# Side-chain swaps in a minibinder against a bacterial PIN domain-containing protein

The target was a bacterial PIN domain-containing protein.

Target sequence: MDKVFLDANVLFSVAYGSKGLRKFWKLQEKGKLILFTSNYAVNEAKRNLATNEQVIFLEKILQKVCVYQASLPDLPLPELLPPKDMPILKAAIACEATHLVTGDIKHFGLLFGKTILGVKIVTPKQYLEEK

Starting binder: NEEEQEEEEIAEEERFNDRANARLMRLHDEVVAGALRSGEAYRRAMRRFDRASREMVRELIRLYDSQAARRAAQ

The predicted pose of the binder on its target:
């Protein structure tokens, strides 16, 4: 069972108007995967949204997502990411996610496409093409 | 009808994402190659990657805004 952690940019895109990325929720409805994210990712997505209607929609779609809210683990990870991106990876590891799905591949740099402590870092397109 | 509209919007987004992913993968390869050469080569490749990523985000937002405008006009 895939445990799919959604980065802030995925949450942002769905809330802003993406129809294609809604497929993650459809796959969850079909029992194909379980969706995760974190408060950090949610707050980042909200900061970038333009309208209150988009924020309300984001909150609605999050009702079906497991939102990690505990303190981040003290993991011995290499300092390969900007400080703002480490909380996302740490949360995905803490959730025991199988995949971290992100459209912002620049922030994961040399880690992109790799599996870090059980979490494979991929784009939405890469994940959805396998399904 | 509404189903055809949604399918067209999904296909439009998929075509955009195909082009964007291909460009970002090439730029990612440049970052990896730059890191193997020097810190300066890495930083230069990352700046190009960052610029391209910001451009693609702006283009994606314009795509969504265009889709919303078309729906409102119907």
């Amino acid at each position: 069972m895939d445990k799919v952690f959604l980065d802030a940019n995925v949450l942002f895109s769905v809330a802003y108007g993406s129809k294609g990325l809604r497929k993650f929720w459809k796959l969850q409805e079909k029992g194909k995967l379980i969706l995760f994210t974190s408060n950090y990712a949610v707050n980042e997505a909200k900061r970038n949204l333009a309208t209150n209607e988009q924020v309300i929609f984001l909150e609605k779609i999050l009702q079906k997502v497991c939102v990690y809210q505990a303190s981040l683990p003290d993991l011995p990870l290499p300092e390969l990411l900007p400080p703002k991106d480490m909380p996302i990876l740490k949360a995905a590891i803490a959730c025991e996610a199988t995949h971290l799905v992100t459209g912002d591949i620049k922030h994961f740099g040399l880690l992109f496409g790799k599996t870090i402590l059980g979490v494979k870092i991929v784009t939405p397109k890469q994940y959805l093409e396998e399904k | 009808n509404e189903e055809e509209q949604e399918e067209e919007e999904i296909a439009e987004e998929e075509r955009f994402n195909d082009r964007a992913n291909a460009r970002l993968m090439r730029l990612h390869d440049e970052v990896v190659a730059g890191a193997l050469r020097s810190g300066e080569a890495y930083r230069r490749a990352m700046r190009r990657f960052d610029r391209a990523s910001r451009e693609m985000v702006r283009e994606l937002i314009r795509l969504y805004d265009s889709q919303a405008a078309r729906r409102a006009a119907q």

All structures and binding outcomes here were computed predictions, with no measurements behind them.

## Candidate 1: I61K

The starting binder was the first incumbent, or best design so far. Its I61, on helix 2, lay against target F12 and Y16 and was swapped for lysine. The candidate was predicted to bind far more weakly. No reliable pose emerged; in this background, a charge beside those aromatic rings may have been hard to accommodate.

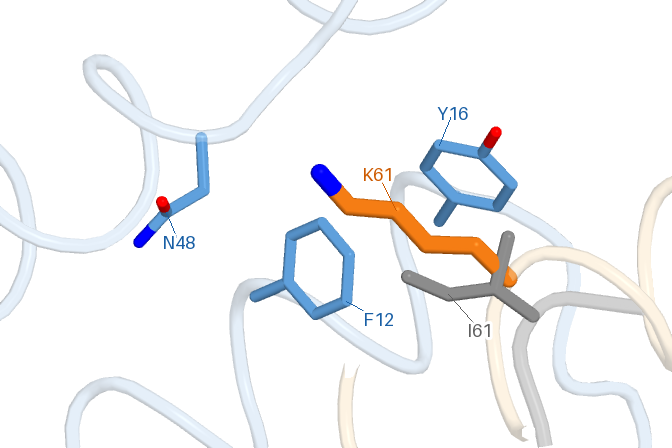
Binder swap I61K beside target F12, Y16 and N48, with the old side chain gray, the new one orange and target residues blue. Only one of the repeated predictions is pictured each time, with dashes for its possible hydrogen bonds; the text follows the consensus of the predictions, so the two can differ.

## Candidate 2: D50M and S53Q

Binder D50 and S53 both touched target K106 from helix 2, and D50 formed a salt bridge with it. With methionine and glutamine in their places, the binder was predicted to bind much more weakly. Its placement was uncertain. Losing the charge pair was a plausible cause, but neither swap was tested alone.

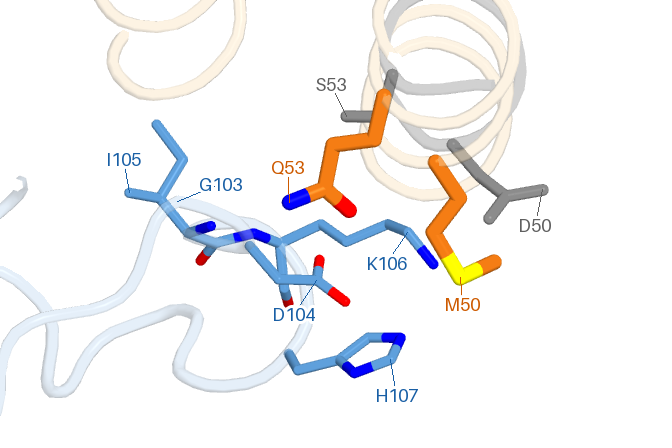
D50M and S53Q laid onto the incumbent's pose, near target I105, K106 and H107.

## Candidate 3: Y64H

Histidine replaced binder Y64, a helix 2 residue resting on target S13, Y16, G17 and S18. This candidate was predicted to bind far more weakly than the incumbent. It could not be placed with confidence, perhaps because the smaller, more polar ring covered that patch poorly.

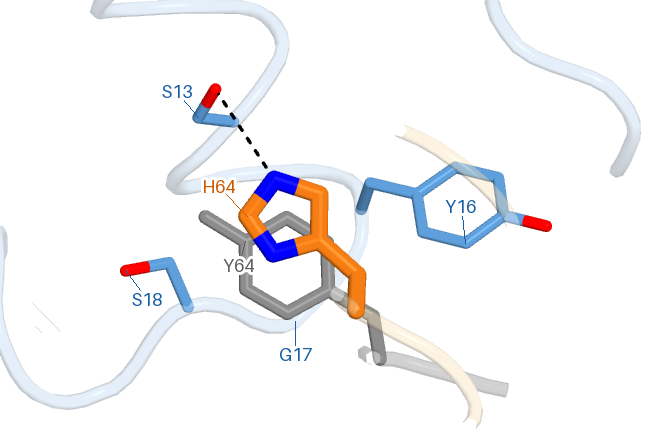
Y64H beside target S13, Y16, G17 and S18.

## Candidate 4: H28F and Y64H

Here Y64H was paired with phenylalanine in place of binder H28, which reached from helix 1 to touch target F112 and hydrogen-bond to the G109 backbone. The pair was predicted to bind much more weakly, and no dependable pose resulted. H28F evidently could not make up for the lost tyrosine.

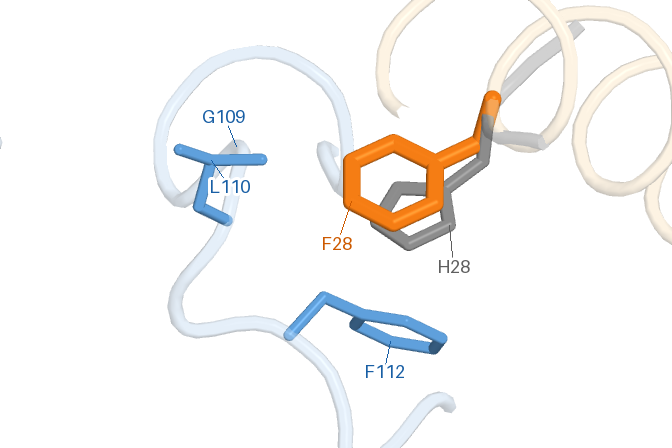
H28F laid onto the incumbent's pose, near target G109, L110 and F112.

## Candidate 5: E9D and I10T

On binder helix 1, E9 grazed target K19, while I10 sat against K19 and G20. Shortened to aspartate and threonine, they gave a candidate predicted to bind more weakly. D9 made no lasting contact, T10 reached only G20, and binder E13 lost its packing against target S18 and its hydrogen bond to G20. Together, the swaps probably loosened this stretch.

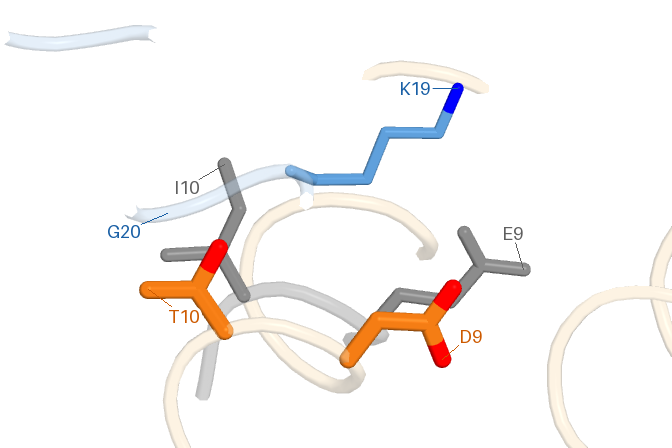
E9D and I10T beside target K19 and G20.

## Candidate 6: I61W

Tryptophan took the place of binder I61, next to target F12 and Y16. The result was predicted to bind more weakly. W61 kept the F12 contact but lost Y16, suggesting that the rigid, bulky ring fitted poorly despite being hydrophobic.

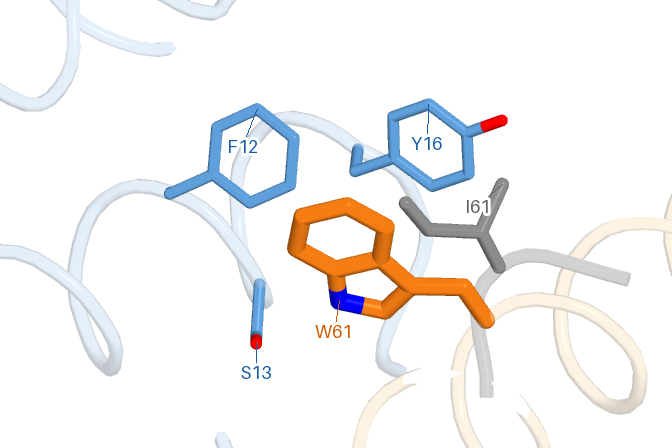
I61W beside target F12, S13 and Y16.

## Candidate 7: I10D

Binder I10, which leaned on target K19 and G20, became aspartate. The candidate was predicted to bind far more weakly and had no trustworthy pose. Any attraction to the lysine probably failed to repay the cost of removing water from a carboxylate near the target backbone.

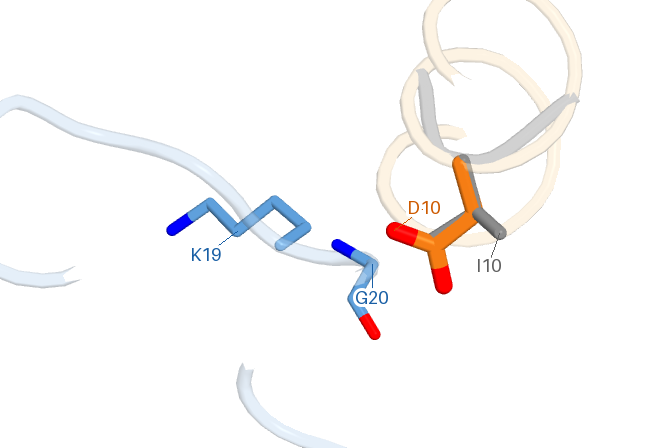
I10D laid onto the incumbent's pose, near target K19 and G20.

## Candidate 8: H28F and I61K

Phenylalanine replaced binder H28, which met target G109 and F112, and lysine replaced binder I61, which met target F12 and Y16. The combination was predicted to bind far more tightly and became the incumbent, carrying both swaps forward.

F28 nestled against target I105, K106, G109 and L110, while K61 retained F12 and Y16, presumably through its hydrocarbon stem. Only H28F separated this candidate from candidate 1, so it made the difference when lysine was present. Its nonpolar packing likely outweighed the lost hydrogen bond.

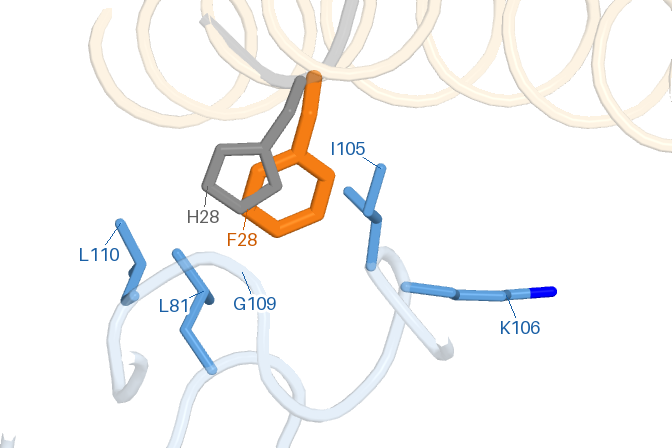
H28F near target L81, I105, K106, G109 and L110, with the earlier binder laid onto the candidate's pose.

## Candidate 9: F49W and D50K

On binder helix 2, F49 lay against target I105 and K106, and D50 paired with K106. Swapping them for tryptophan and lysine left the binder predicted to bind much more weakly. The pose was unresolved. Crowding by the larger ring, repulsion between lysines, or both could have been responsible.

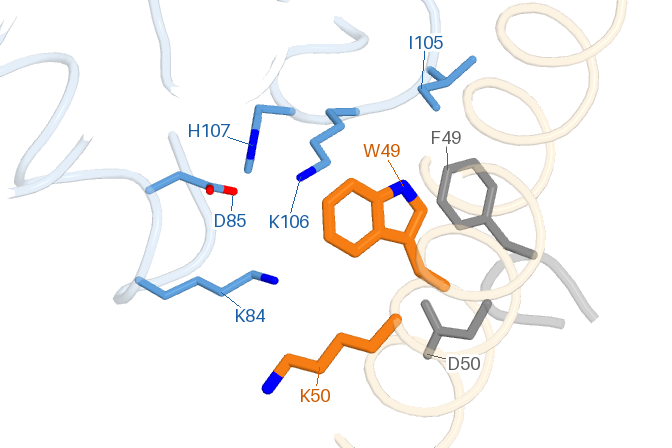
F49W and D50K near target K84, D85, I105, K106 and H107.

## Candidate 10: L60E

Binder L60, on helix 2, only brushed target S13 and was changed to glutamate. Predicted to bind more tightly, this candidate became the incumbent. E60 hydrogen-bonded to S13, which a leucine side chain cannot do, and that likely helped. The model also gained a salt bridge from binder E6 to target K26 and a hydrogen bond from binder E13 to the target K19 backbone.

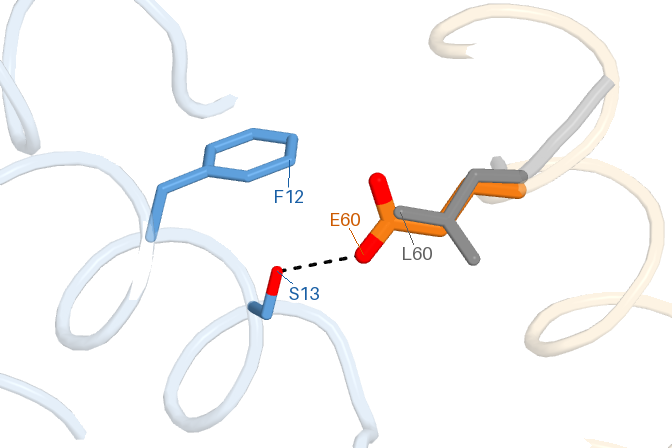
L60E beside target F12 and S13.

## Candidate 11: V57M

Methionine replaced binder V57, a helix 2 residue with no consistent target contact. The candidate was predicted to bind about as tightly as the incumbent, and the swap was not kept. M57 reached target N48, but that extra contact apparently added little.

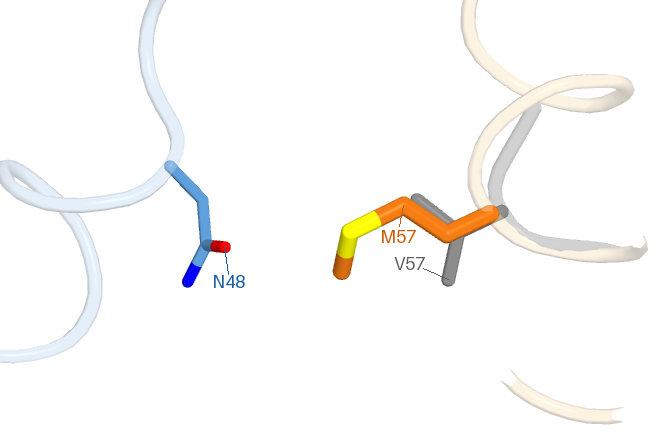
V57M beside target N48.

## Candidate 12: E13M

From helix 1, binder E13 pressed against target S18 and hydrogen-bonded to it and to the backbone of K19 and G20. With methionine there, the design was predicted to bind far more weakly. M13 held no stable contact, and binder E6 lost its bridge to target K26. This site seemed to need the carboxylate's hydrogen-bond acceptors.

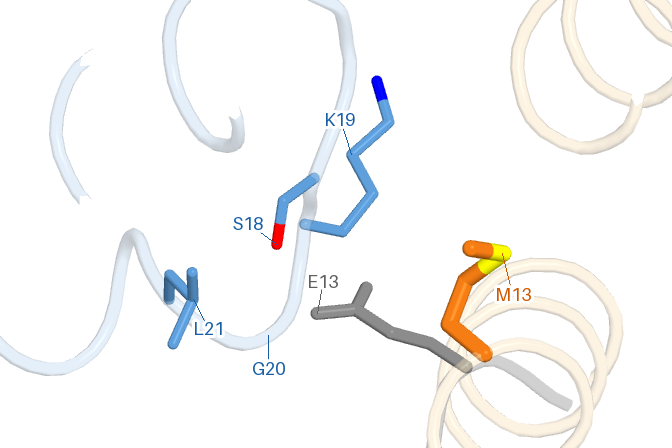
E13M beside target S18, K19, G20 and L21.

## Candidate 13: N21I and Y64I

Isoleucine replaced both binder N21, which skimmed target I105 from helix 1, and binder Y64, which covered target Y16, G17 and S18. The double swap was predicted to bind much more weakly. Both positions kept their partners, so the contacts did not explain the drop, and neither swap could be blamed alone.

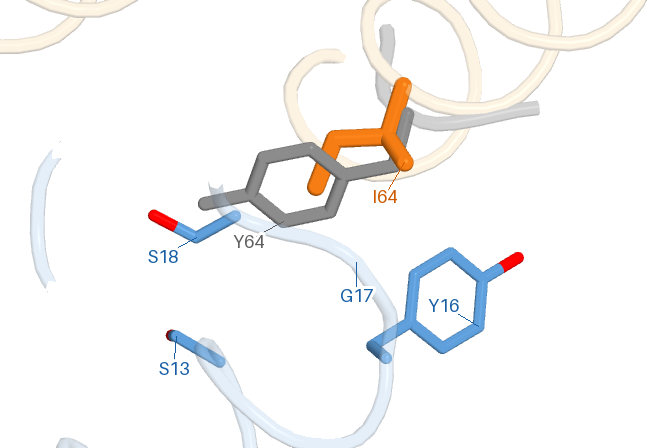
Y64I beside target S13, Y16, G17 and S18.

## Candidate 14: I10R

Binder I10, against target K19 and G20, was swapped for arginine. This version was predicted to bind far more weakly. R10 touched the same residues, but binder E6 lost its bridge to target K26, and binder E14 came near the like-charged target E129. A positive charge beside K19 may have shifted the helix.

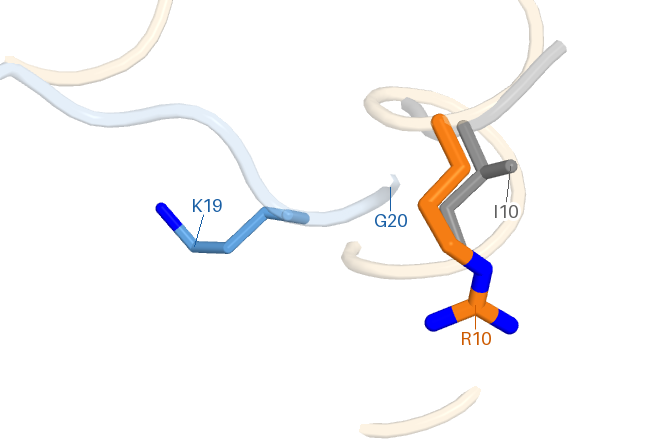
I10R beside target K19 and G20.

## Candidate 15: K61I

Binder K61, lying on target F12 and Y16, reverted to isoleucine. Compared with the incumbent, the revertant was predicted to bind much more weakly. I61 still touched both residues, though binder D65 stopped packing against Y16. The preference seen in candidate 1 had reversed now that binder F28 and E60 were present, and the contacts did little to explain why.

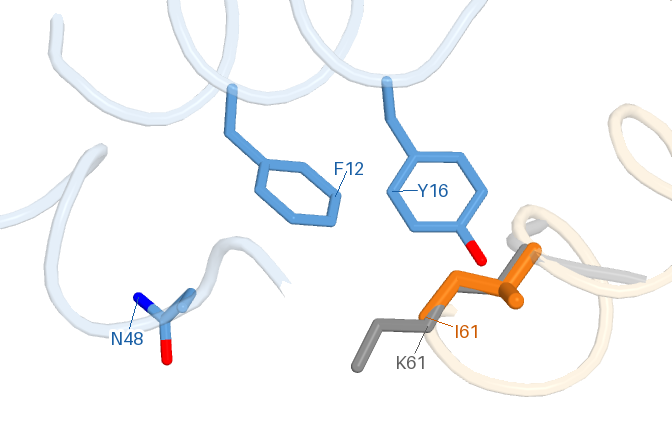
K61I beside target F12, Y16 and N48.

## Candidate 16: F28W

Binder F28, seated against target I105, K106, G109 and L110, was enlarged to tryptophan. The candidate was predicted to bind far more weakly. W28 lost L110 and binder L24 lost target I105, although binder M25 regained target F112. The bigger ring probably changed how helix 1 sat on this patch.

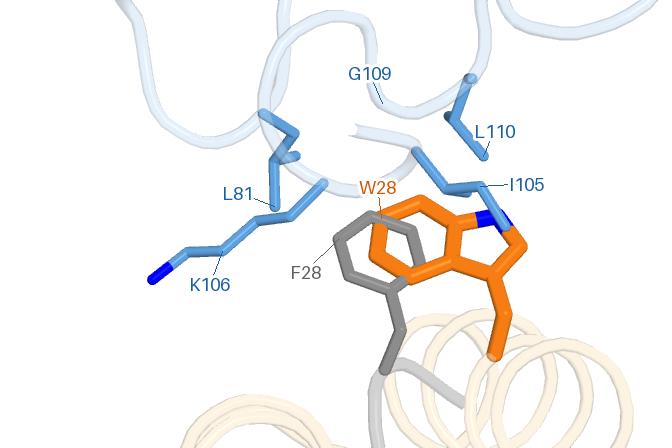
F28W near target L81, I105, K106, G109 and L110.

## Candidate 17: I10V

Binder I10, still against target K19 and G20, was trimmed to valine. Predicted binding was essentially unchanged, and the incumbent stayed. V10 kept both partners, suggesting that a slightly smaller branched, nonpolar side chain was sufficient.

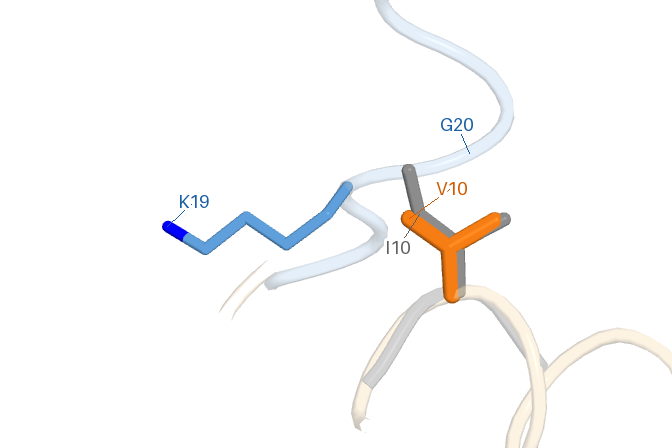
I10V beside target K19 and G20.

## The design with H28F, L60E and I61K

Candidate 10 was the best overall. Carrying these three swaps, it had a confidently modelled interface and was predicted to bind far more tightly than the starting binder.

Final binder: NEEEQEEEEIAEEERFNDRANARLMRLFDEVVAGALRSGEAYRRAMRRFDRASREMVREEKRLYDSQAARRAAQ

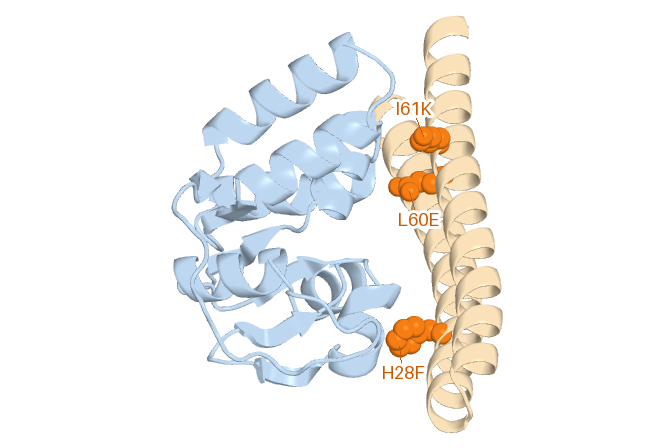
The final complex, with the target pale blue, the binder pale orange and side chains that differ from the start as orange spheres.

## What the predictions favored

At the target patch around I105 to L110, the predictions favored phenylalanine at binder position 28, supported by binder L24, M25, M46 and F49, with acidic D50 facing target K106.

Along target F12 to G20, they favored a binder with isoleucine or valine at 10, hydrogen-bonding glutamates at 13 and 60, and tyrosine at 64. Lysine at 61 was favored only in designs that also carried F28. Binder D65 hydrogen-bonded to target Y16, and binder E6, E9 and D18 paired with target K26, K19 and K125, though none of these acids was swapped alone.

The predictions argued against charged residues at binder position 10, a nonpolar residue at 13, tryptophan at 28 or 61, and histidine at 64. Replacing binder D50 also fared badly, but was only tried alongside other swaps.